Client: How does a nanobody grip a surface that mixes greasy and aromatic side chains with positively charged arginines? My target is an integrating conjugative element protein from Pseudomonadota.

Target sequence: MLGSRACLALGTDIWIVTDQQHRVHAPSHARVIELDAPTQIETTLSQGLPANPSDAAAEVRDRLGNRAVSQQLTAAYQGVTDAWRIGIAKIPAVVVDQRYVVYGEPDVAHAMARIQAYRETHP

Starting nanobody: QLQLVESGGGLVQAGGSMRLSCAASGFAIIVYMGWHRQAPGKQRELVAKILDGIGYYDDSVKGRFTISRDNTKNTVYLQMNSLKVEDTAVYYCAAVIDDDDVHPIYWGQGTQVTVSS

The predicted pose of the binder on its target:
């Protein structure tokens, strides 16, 4: 069985805010918010469309009728909204409990360890 | 141990103006300060923040709200003009500090702003 270091942070919400240009390796239980995900999904939805604009619009509407696709896009926009809501200023960012942030550390485990140590000495 | 105290909220008619203040006290290196709001039934969301003297705003308040900061007093202000009923919310001051490259977010107690039609 996997003895993940991330599992030692029981009851802790971990968000990692990033994009394609600031890729990080996330623990399995962390929520990864990719700020460019809506654009990536919309780009994929736009591939292979008919040249006629009304036919292209109908095809996109049909693709968005797929529940898995529409849920993926909704979740991606929710991620961008959540990062804005808590005021994330830079990426990558490791966020614990929507309250503690380490910026610019591509080593997520190191960022988490710093936040954990900080919390233990600053109740 | 940073503490944030908001003031200035209350009842105002649509089209009116209001100024919120938030004073920070305690020993901390403050990276930026900002205002969030939480309307009934909604999640708390960023309204404005000020970083390095530059204000950043949610699209719904651009052109109507102005954030400013007095660094000598560690106080941030939110000037709210042309208020709309949809601006009704509890407004929370937030400060982000730098403490050994960890950036805790501190919150005030909130102040109610009610805009009546």

Consultant: It has to cover the nonpolar parts while giving any polar group it buries a new partner. This site includes the target's strand residues R99 to Y103, a helix and loop from W84 to A89, and helical R114, I115 and Y118. All structures and outcomes here are computed, not measured. Numbering runs sequentially along each chain, without an antibody scheme, and every substitution is in the binder.

Client: Would ordering K to R at position 49 with I to N at position 105 give me a better binder?

Consultant: No, it is predicted to be worse. The pair keeps a positive charge in CDR2 and makes a greasy CDR3 residue polar. Neither the start nor this variant has a reliable placement on the target, and either substitution could be responsible.

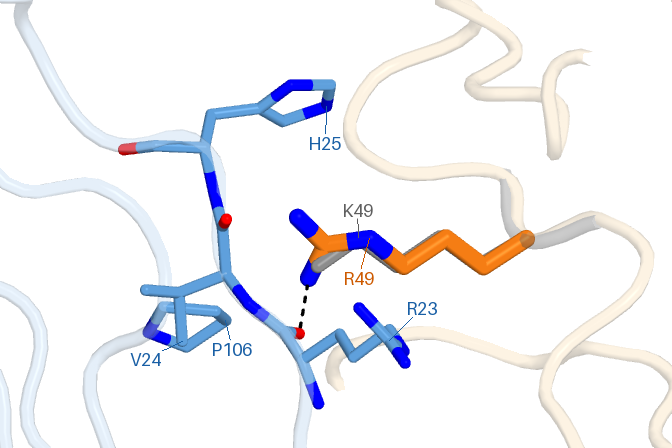
K to R at position 49, with the old binder overlaid on the new pose, the old side chain gray, the new one orange and target R23, V24, H25 and P106 blue. Throughout, dashed lines are the polar contacts of just the one model drawn; the text counts only contacts that most of the models share.

Client: Is V to M at position 102 predicted to bind more strongly?

Consultant: No, it is expected to bind more weakly than the start. Methionine is longer and more flexible than valine, which may suit this CDR3 position less, though the pose is too uncertain to tell.

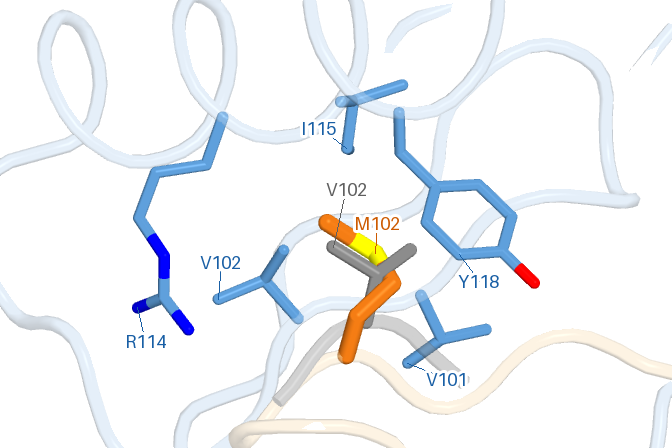
V to M at position 102, with target V101, V102, R114, I115 and Y118.

Client: Rank H to D at position 103 against the best design so far.

Consultant: The start is predicted to bind more strongly. This CDR3 substitution trades a ring for a short acid that is costly to bury, but there are no dependable contacts to confirm that explanation.

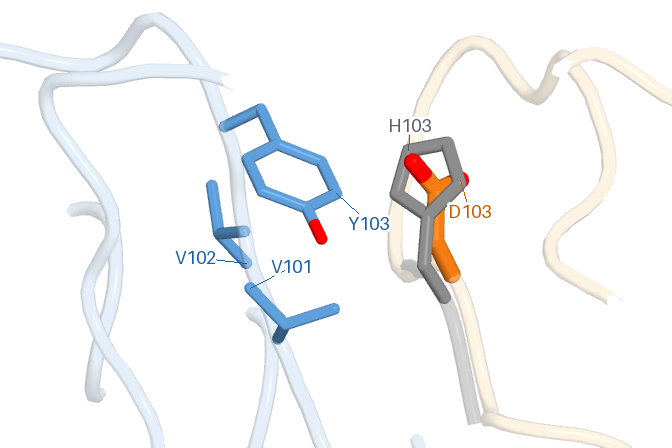
H to D at position 103, with target V101, V102 and Y103.

Client: Does D to Y at position 58 with H to Y at position 103 reduce binding?

Consultant: No, predicted binding holds, so the start stays. Tyrosine may be a tolerable ring at 103, or the CDR2 and CDR3 substitutions may offset each other. The pose remains unsettled.

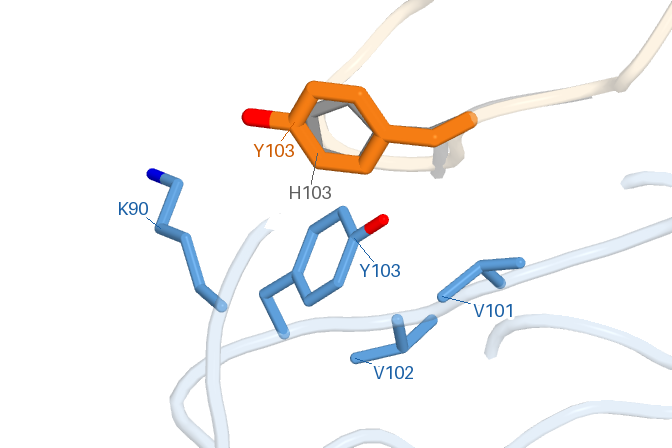
H to Y at position 103, with target K90, V101, V102 and Y103.

Client: Does H to M at position 103 enhance binding?

Consultant: No, it reduces predicted binding. Methionine offers bulk without histidine's flat shape or polar nitrogens. Either could matter, but no trustworthy pose shows which.

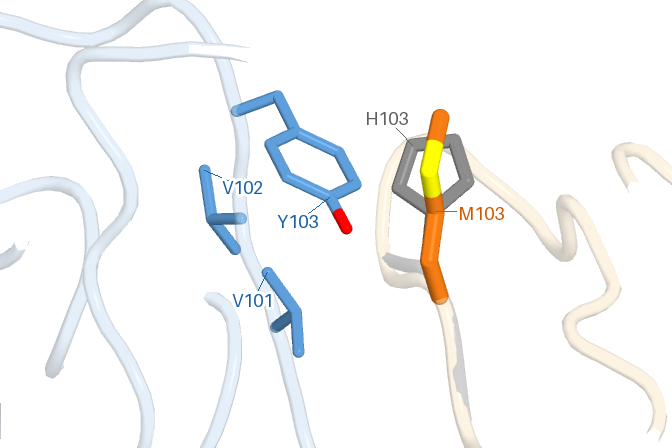
H to M at position 103, with target V101, V102 and Y103.

Client: Would I to E at position 105 give me a better binder?

Consultant: No, a worse one, by prediction. A charge may be unwelcome in place of this hydrocarbon side chain, although that is an inference from chemistry alone.

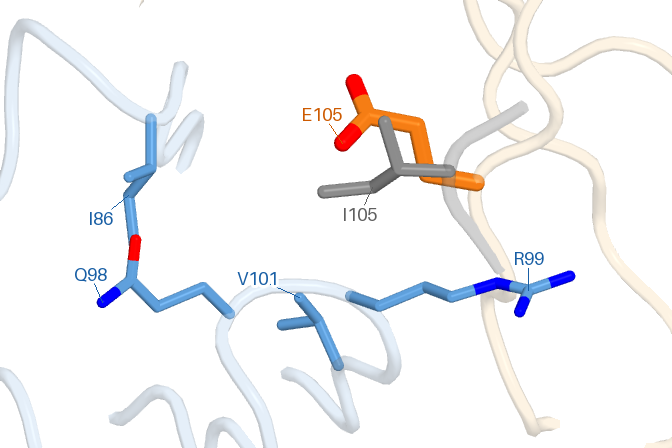
I to E at position 105, with target I86, Q98, R99 and V101.

Client: Is P to N at position 104 predicted to bind more strongly?

Consultant: No, modelled binding is weaker. Proline restricts the backbone, so asparagine may loosen CDR3. The placement is too doubtful to say more.

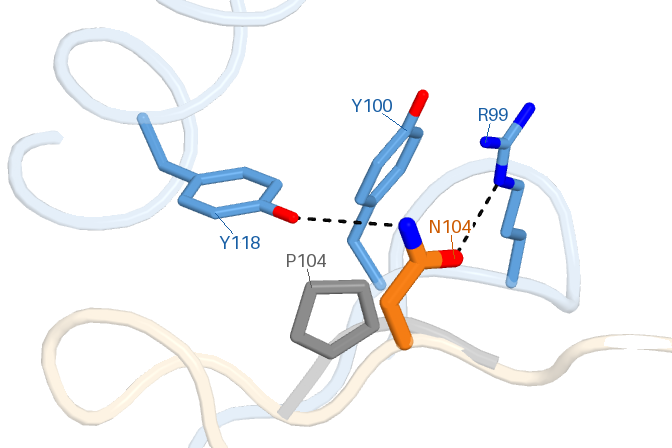
P to N at position 104, with target R99, Y100 and Y118.

Client: Which ranks higher, H to V at position 103 or the best design so far?

Consultant: The start is computed to be stronger. Contacts remain unresolved, but valine joins aspartate and methionine in suggesting that losing the ring here is costly.

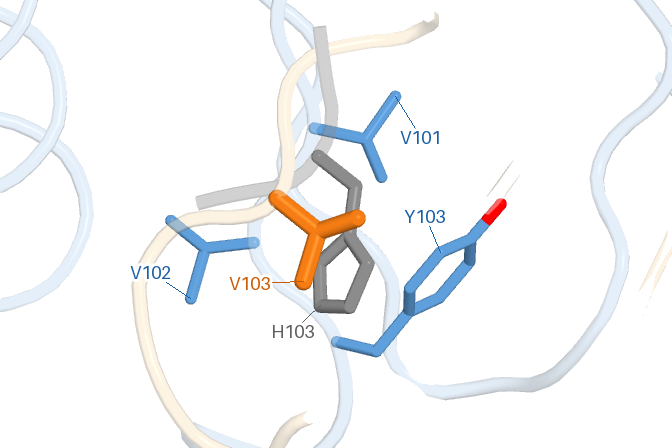
H to V at position 103, with target V101, V102 and Y103.

Client: Does I to F at position 97 with V to G at position 102 reduce binding?

Consultant: Yes, predicted binding falls. CDR3 gains a ring at one place and loses a side chain at another, and with no firm pose I cannot explain or divide the loss.

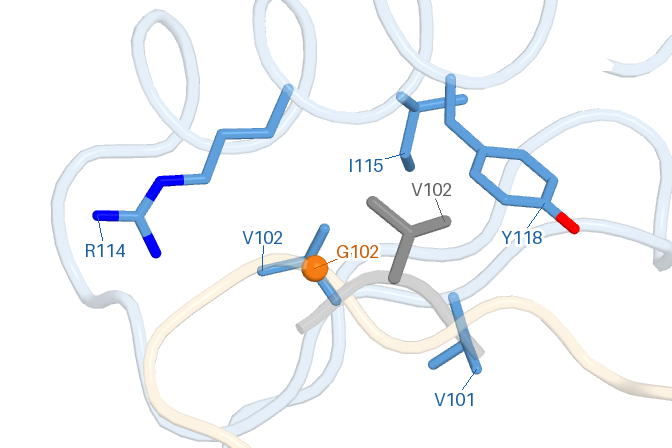
V to G at position 102, with target V101, V102, R114, I115 and Y118.

Client: Does D to L at position 101 enhance binding?

Consultant: No, it is expected to reduce it. A bulky, greasy residue may fit this part of CDR3 poorly, though no reliable contacts bear on that.

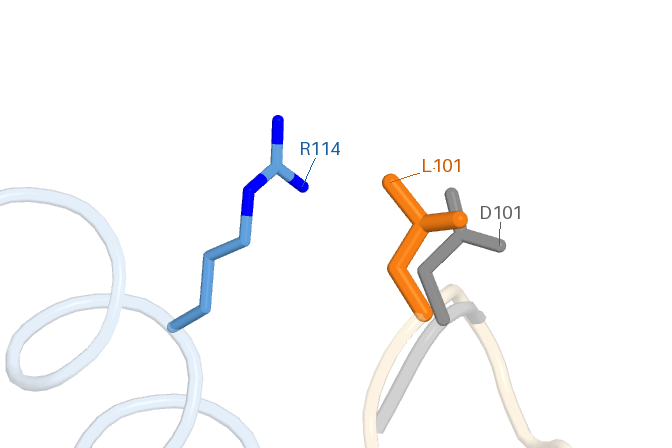
D to L at position 101, with target R114.

Client: Would I to F at position 97 with D to K at position 99 give me a better binder?

Consultant: No, the prediction is a worse binder, again without a settled pose. Turning an acid into a base could be unfavorable near target arginines, but the phenylalanine may equally be responsible.

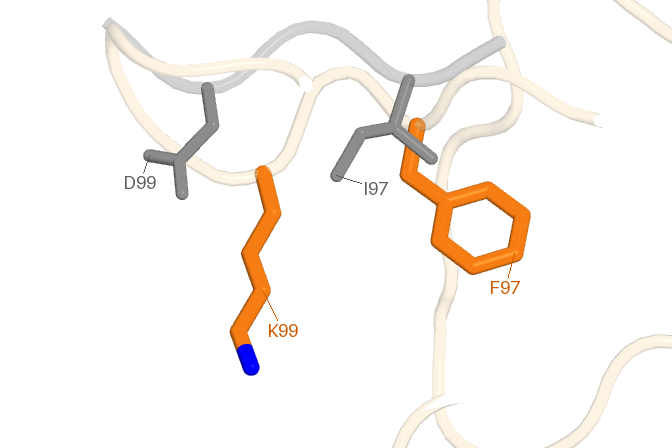
D to K at position 99 and I to F at position 97, with the old binder overlaid on the new pose and no target residue close enough to draw.

Client: Is I to Y at position 105 predicted to bind more strongly?

Consultant: No, it is modelled as comparable, and the start stays. The position seems to tolerate a large uncharged side chain, though its placement is uncertain.

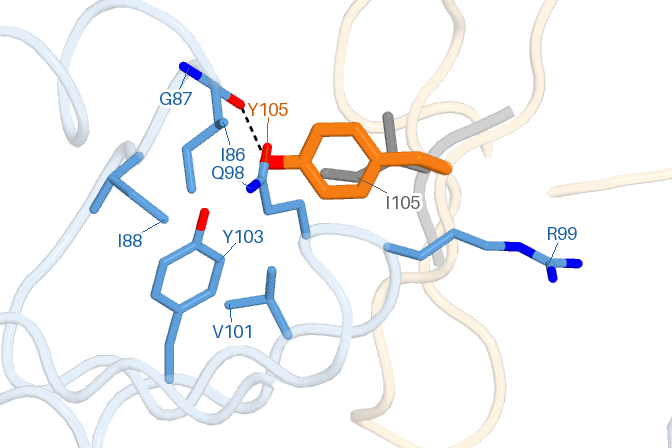
I to Y at position 105, with target I86, G87, R99 and V101.

Client: Rank K to F at position 49 against the best design so far.

Consultant: The start is predicted to be stronger. Phenylalanine removes a charge and a hydrogen bond donor from CDR2, a plausible cost that these uncertain poses cannot confirm.

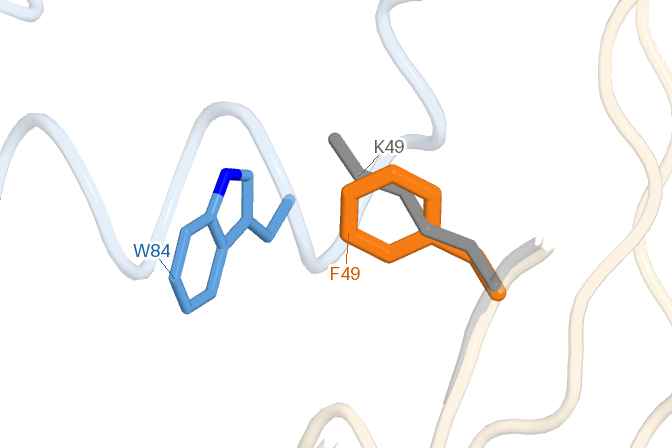
K to F at position 49, with target W84 and the old binder overlaid on the new pose.

Client: Does Y to W at position 32 reduce binding?

Consultant: No, it increases predicted binding, and this becomes the best design so far. With tyrosine the binder has no dependable placement. With tryptophan it has one, and W32 in CDR1 rests against target G87. Glycine leaves its backbone accessible, so the broader ring may cover that part of the loop better.

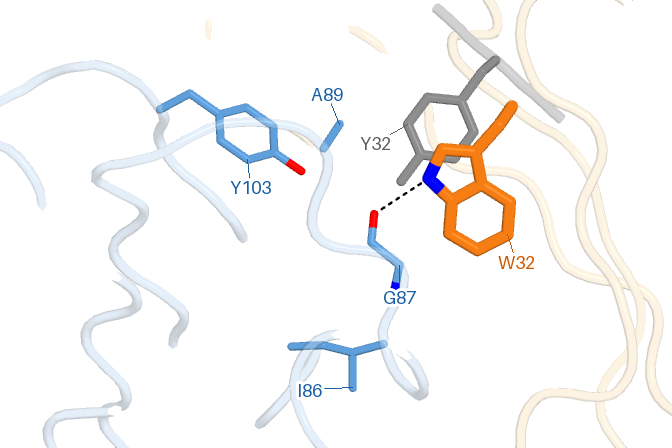
Y to W at position 32, with target I86, G87, A89 and Y103.

Client: With W32 kept, does H to L at position 103 enhance binding?

Consultant: No, it sharply reduces predicted binding. Binder H103 lies against target V101 and Y103, pairs backbone to backbone with V101, and hydrogen bonds to that backbone through its side chain too. With leucine, the pose becomes unreliable. Taken together, the variants here suggest a preference for a flat ring bearing a polar group.

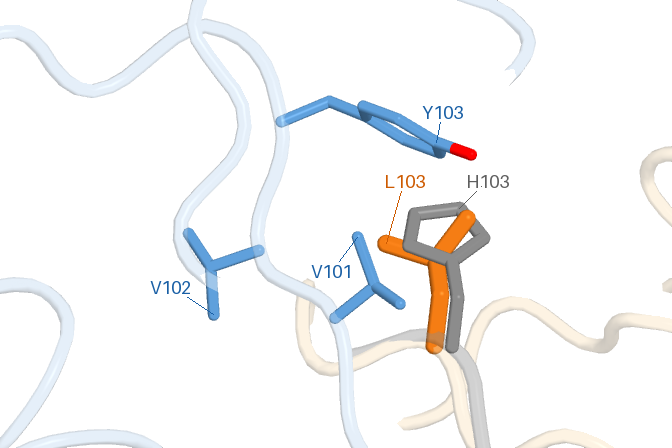
H to L at position 103, with target V101, V102 and Y103.

Client: Would Y to R at position 106 give me a better binder than I have now?

Consultant: No, it is predicted to be far worse. Binder Y106 has no consistent target contact, yet arginine leaves the pose in doubt, so direct contacts do not explain this. Tyrosine might support the shape of CDR3, or the added charge might be repelled by the site.

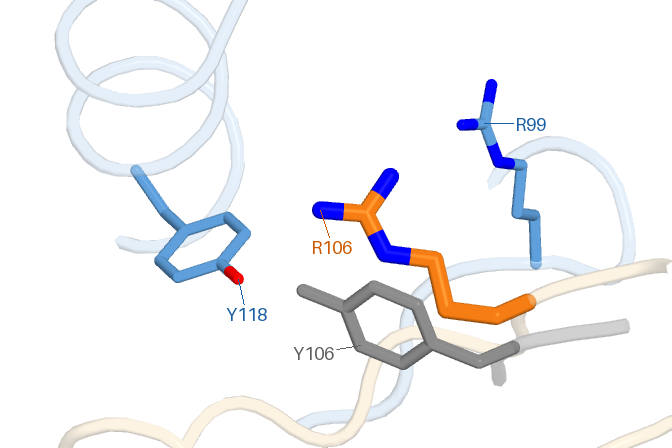
Y to R at position 106, with target R99 and Y118.

Client: Is D to G at position 101 with I to L at position 105 predicted to bind more strongly?

Consultant: Yes, modelled binding is stronger, and both are carried forward with W32. Binder D101 gives up a salt bridge to target R114, and glycine only grazes target V101, V102 and R114. Binder L105 retains isoleucine's backbone pairing and packing with target R99 and adds another hydrogen bond to it from its backbone. Binder Q43 also comes against target R85. Glycine may relax the loop, or leucine may fit better, but neither substitution can be credited alone.

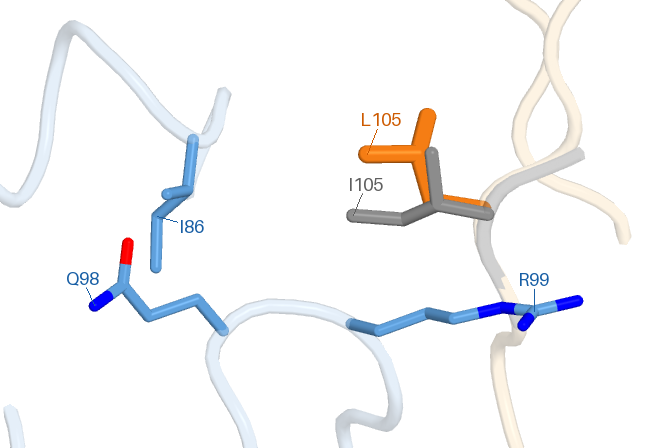
I to L at position 105, with target I86, Q98 and R99.

Client: Rank V to E at position 96 against the best design so far.

Consultant: The variant is predicted to be far stronger, and it is kept. Valine at this CDR3 position has no lasting contact with the target, whereas glutamate hydrogen bonds to target Y103 and lies against it. Its greater reach and its carboxylate, a good partner for a tyrosine hydroxyl, probably explain the gain.

Elsewhere, binder K49 gains a hydrogen bond to the backbone of target I88, and binder V102 meets target R114. Binder H103 loses its side-chain bond to target V101, and binder L105 its extra bond to target R99, but both backbone pairings remain.

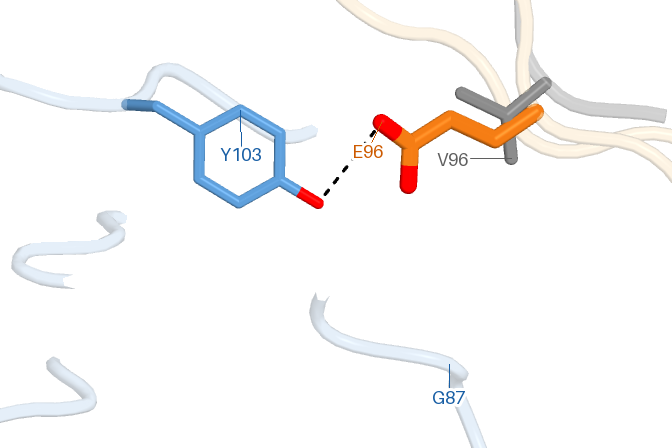
V to E at position 96, with target G87 and Y103.

Client: Does Y to N at position 57 with L to R at position 105 reduce binding?

Consultant: Yes, predicted binding drops, so neither is kept. Position 57 in CDR2 only brushes target W84 with either residue. Binder R105 preserves leucine's contacts with target R99 and adds hydrogen bonds to the backbone of target I86 and G87. Target R85 gains a salt bridge with binder E45 and backbone pairing with binder L46, while binder D58 hydrogen bonds to target W84.

Against that, binder L46 loses its hydrogen bond to target W84, and binder K49 its bond to target G87. The new polar contacts may not repay the cost of shedding water, but the contacts alone do not settle the cause, and either substitution could contribute.

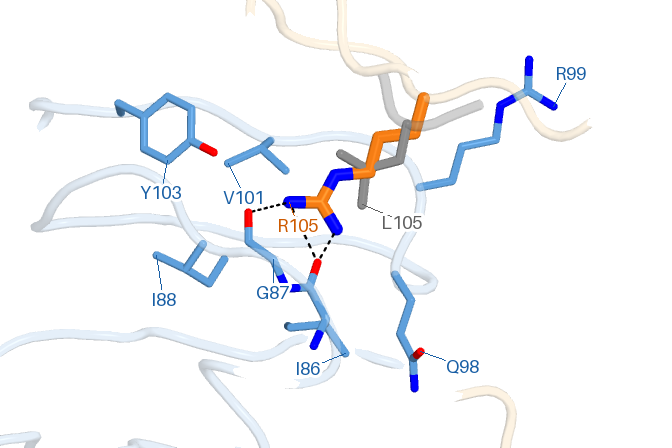
L to R at position 105, with target I86, G87, R99 and V101.

Client: Which design ranks best overall?

Consultant: The one combining Y to W at position 32, V to E at position 96, D to G at position 101 and I to L at position 105. It is predicted to bind far better than the start, and its interface is modelled with confidence.

Final sequence: QLQLVESGGGLVQAGGSMRLSCAASGFAIIVWMGWHRQAPGKQRELVAKILDGIGYYDDSVKGRFTISRDNTKNTVYLQMNSLKVEDTAVYYCAAEIDDDGVHPLYWGQGTQVTVSS

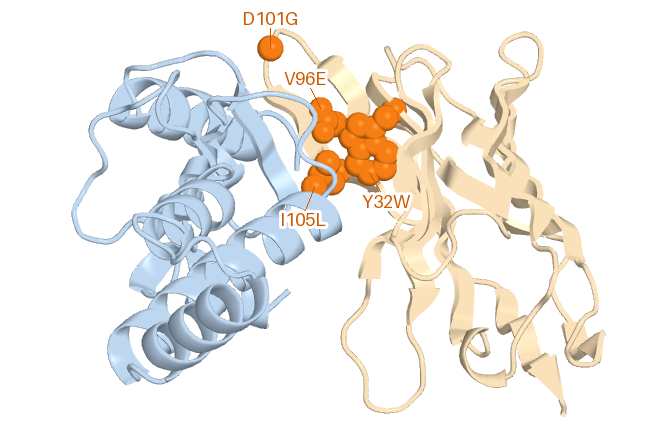
The whole final complex, with the target pale blue, the binder pale orange and side chains that differ from the start as orange spheres.

Client: What does this target want from a binder?

Consultant: The predictions favor a CDR3 that pairs with the target's strand, binder H103 with target V101 and binder L105 with target R99. They favor a polar ring at 103 and a sizeable uncharged residue at 105. Compact binder V102 covers target R114 and Y118, and rigid binder P104 covers target Y100 and Y118. Binder D99 hydrogen bonds to target Y118, and the backbone of binder D100 to target R114.

The clearest predicted gains come from a broad aromatic at binder position 32, which in the final design both covers target G87 and hydrogen bonds to its backbone, and from a glutamate at 96 that reaches target Y103. Binder K49 and framework H36 supply hydrogen bonds to the target's backbone, the first at G87 and I88 and the second at R85, while binder L46 and Y56 lie against target W84.

The predictions argue against aliphatic or acidic replacements at binder position 103, phenylalanine at 49, leucine at 101, methionine at 102, asparagine at 104 and glutamate at 105. They also strongly disfavor arginine at 106, so a residue with no regular target contact is not necessarily free to change.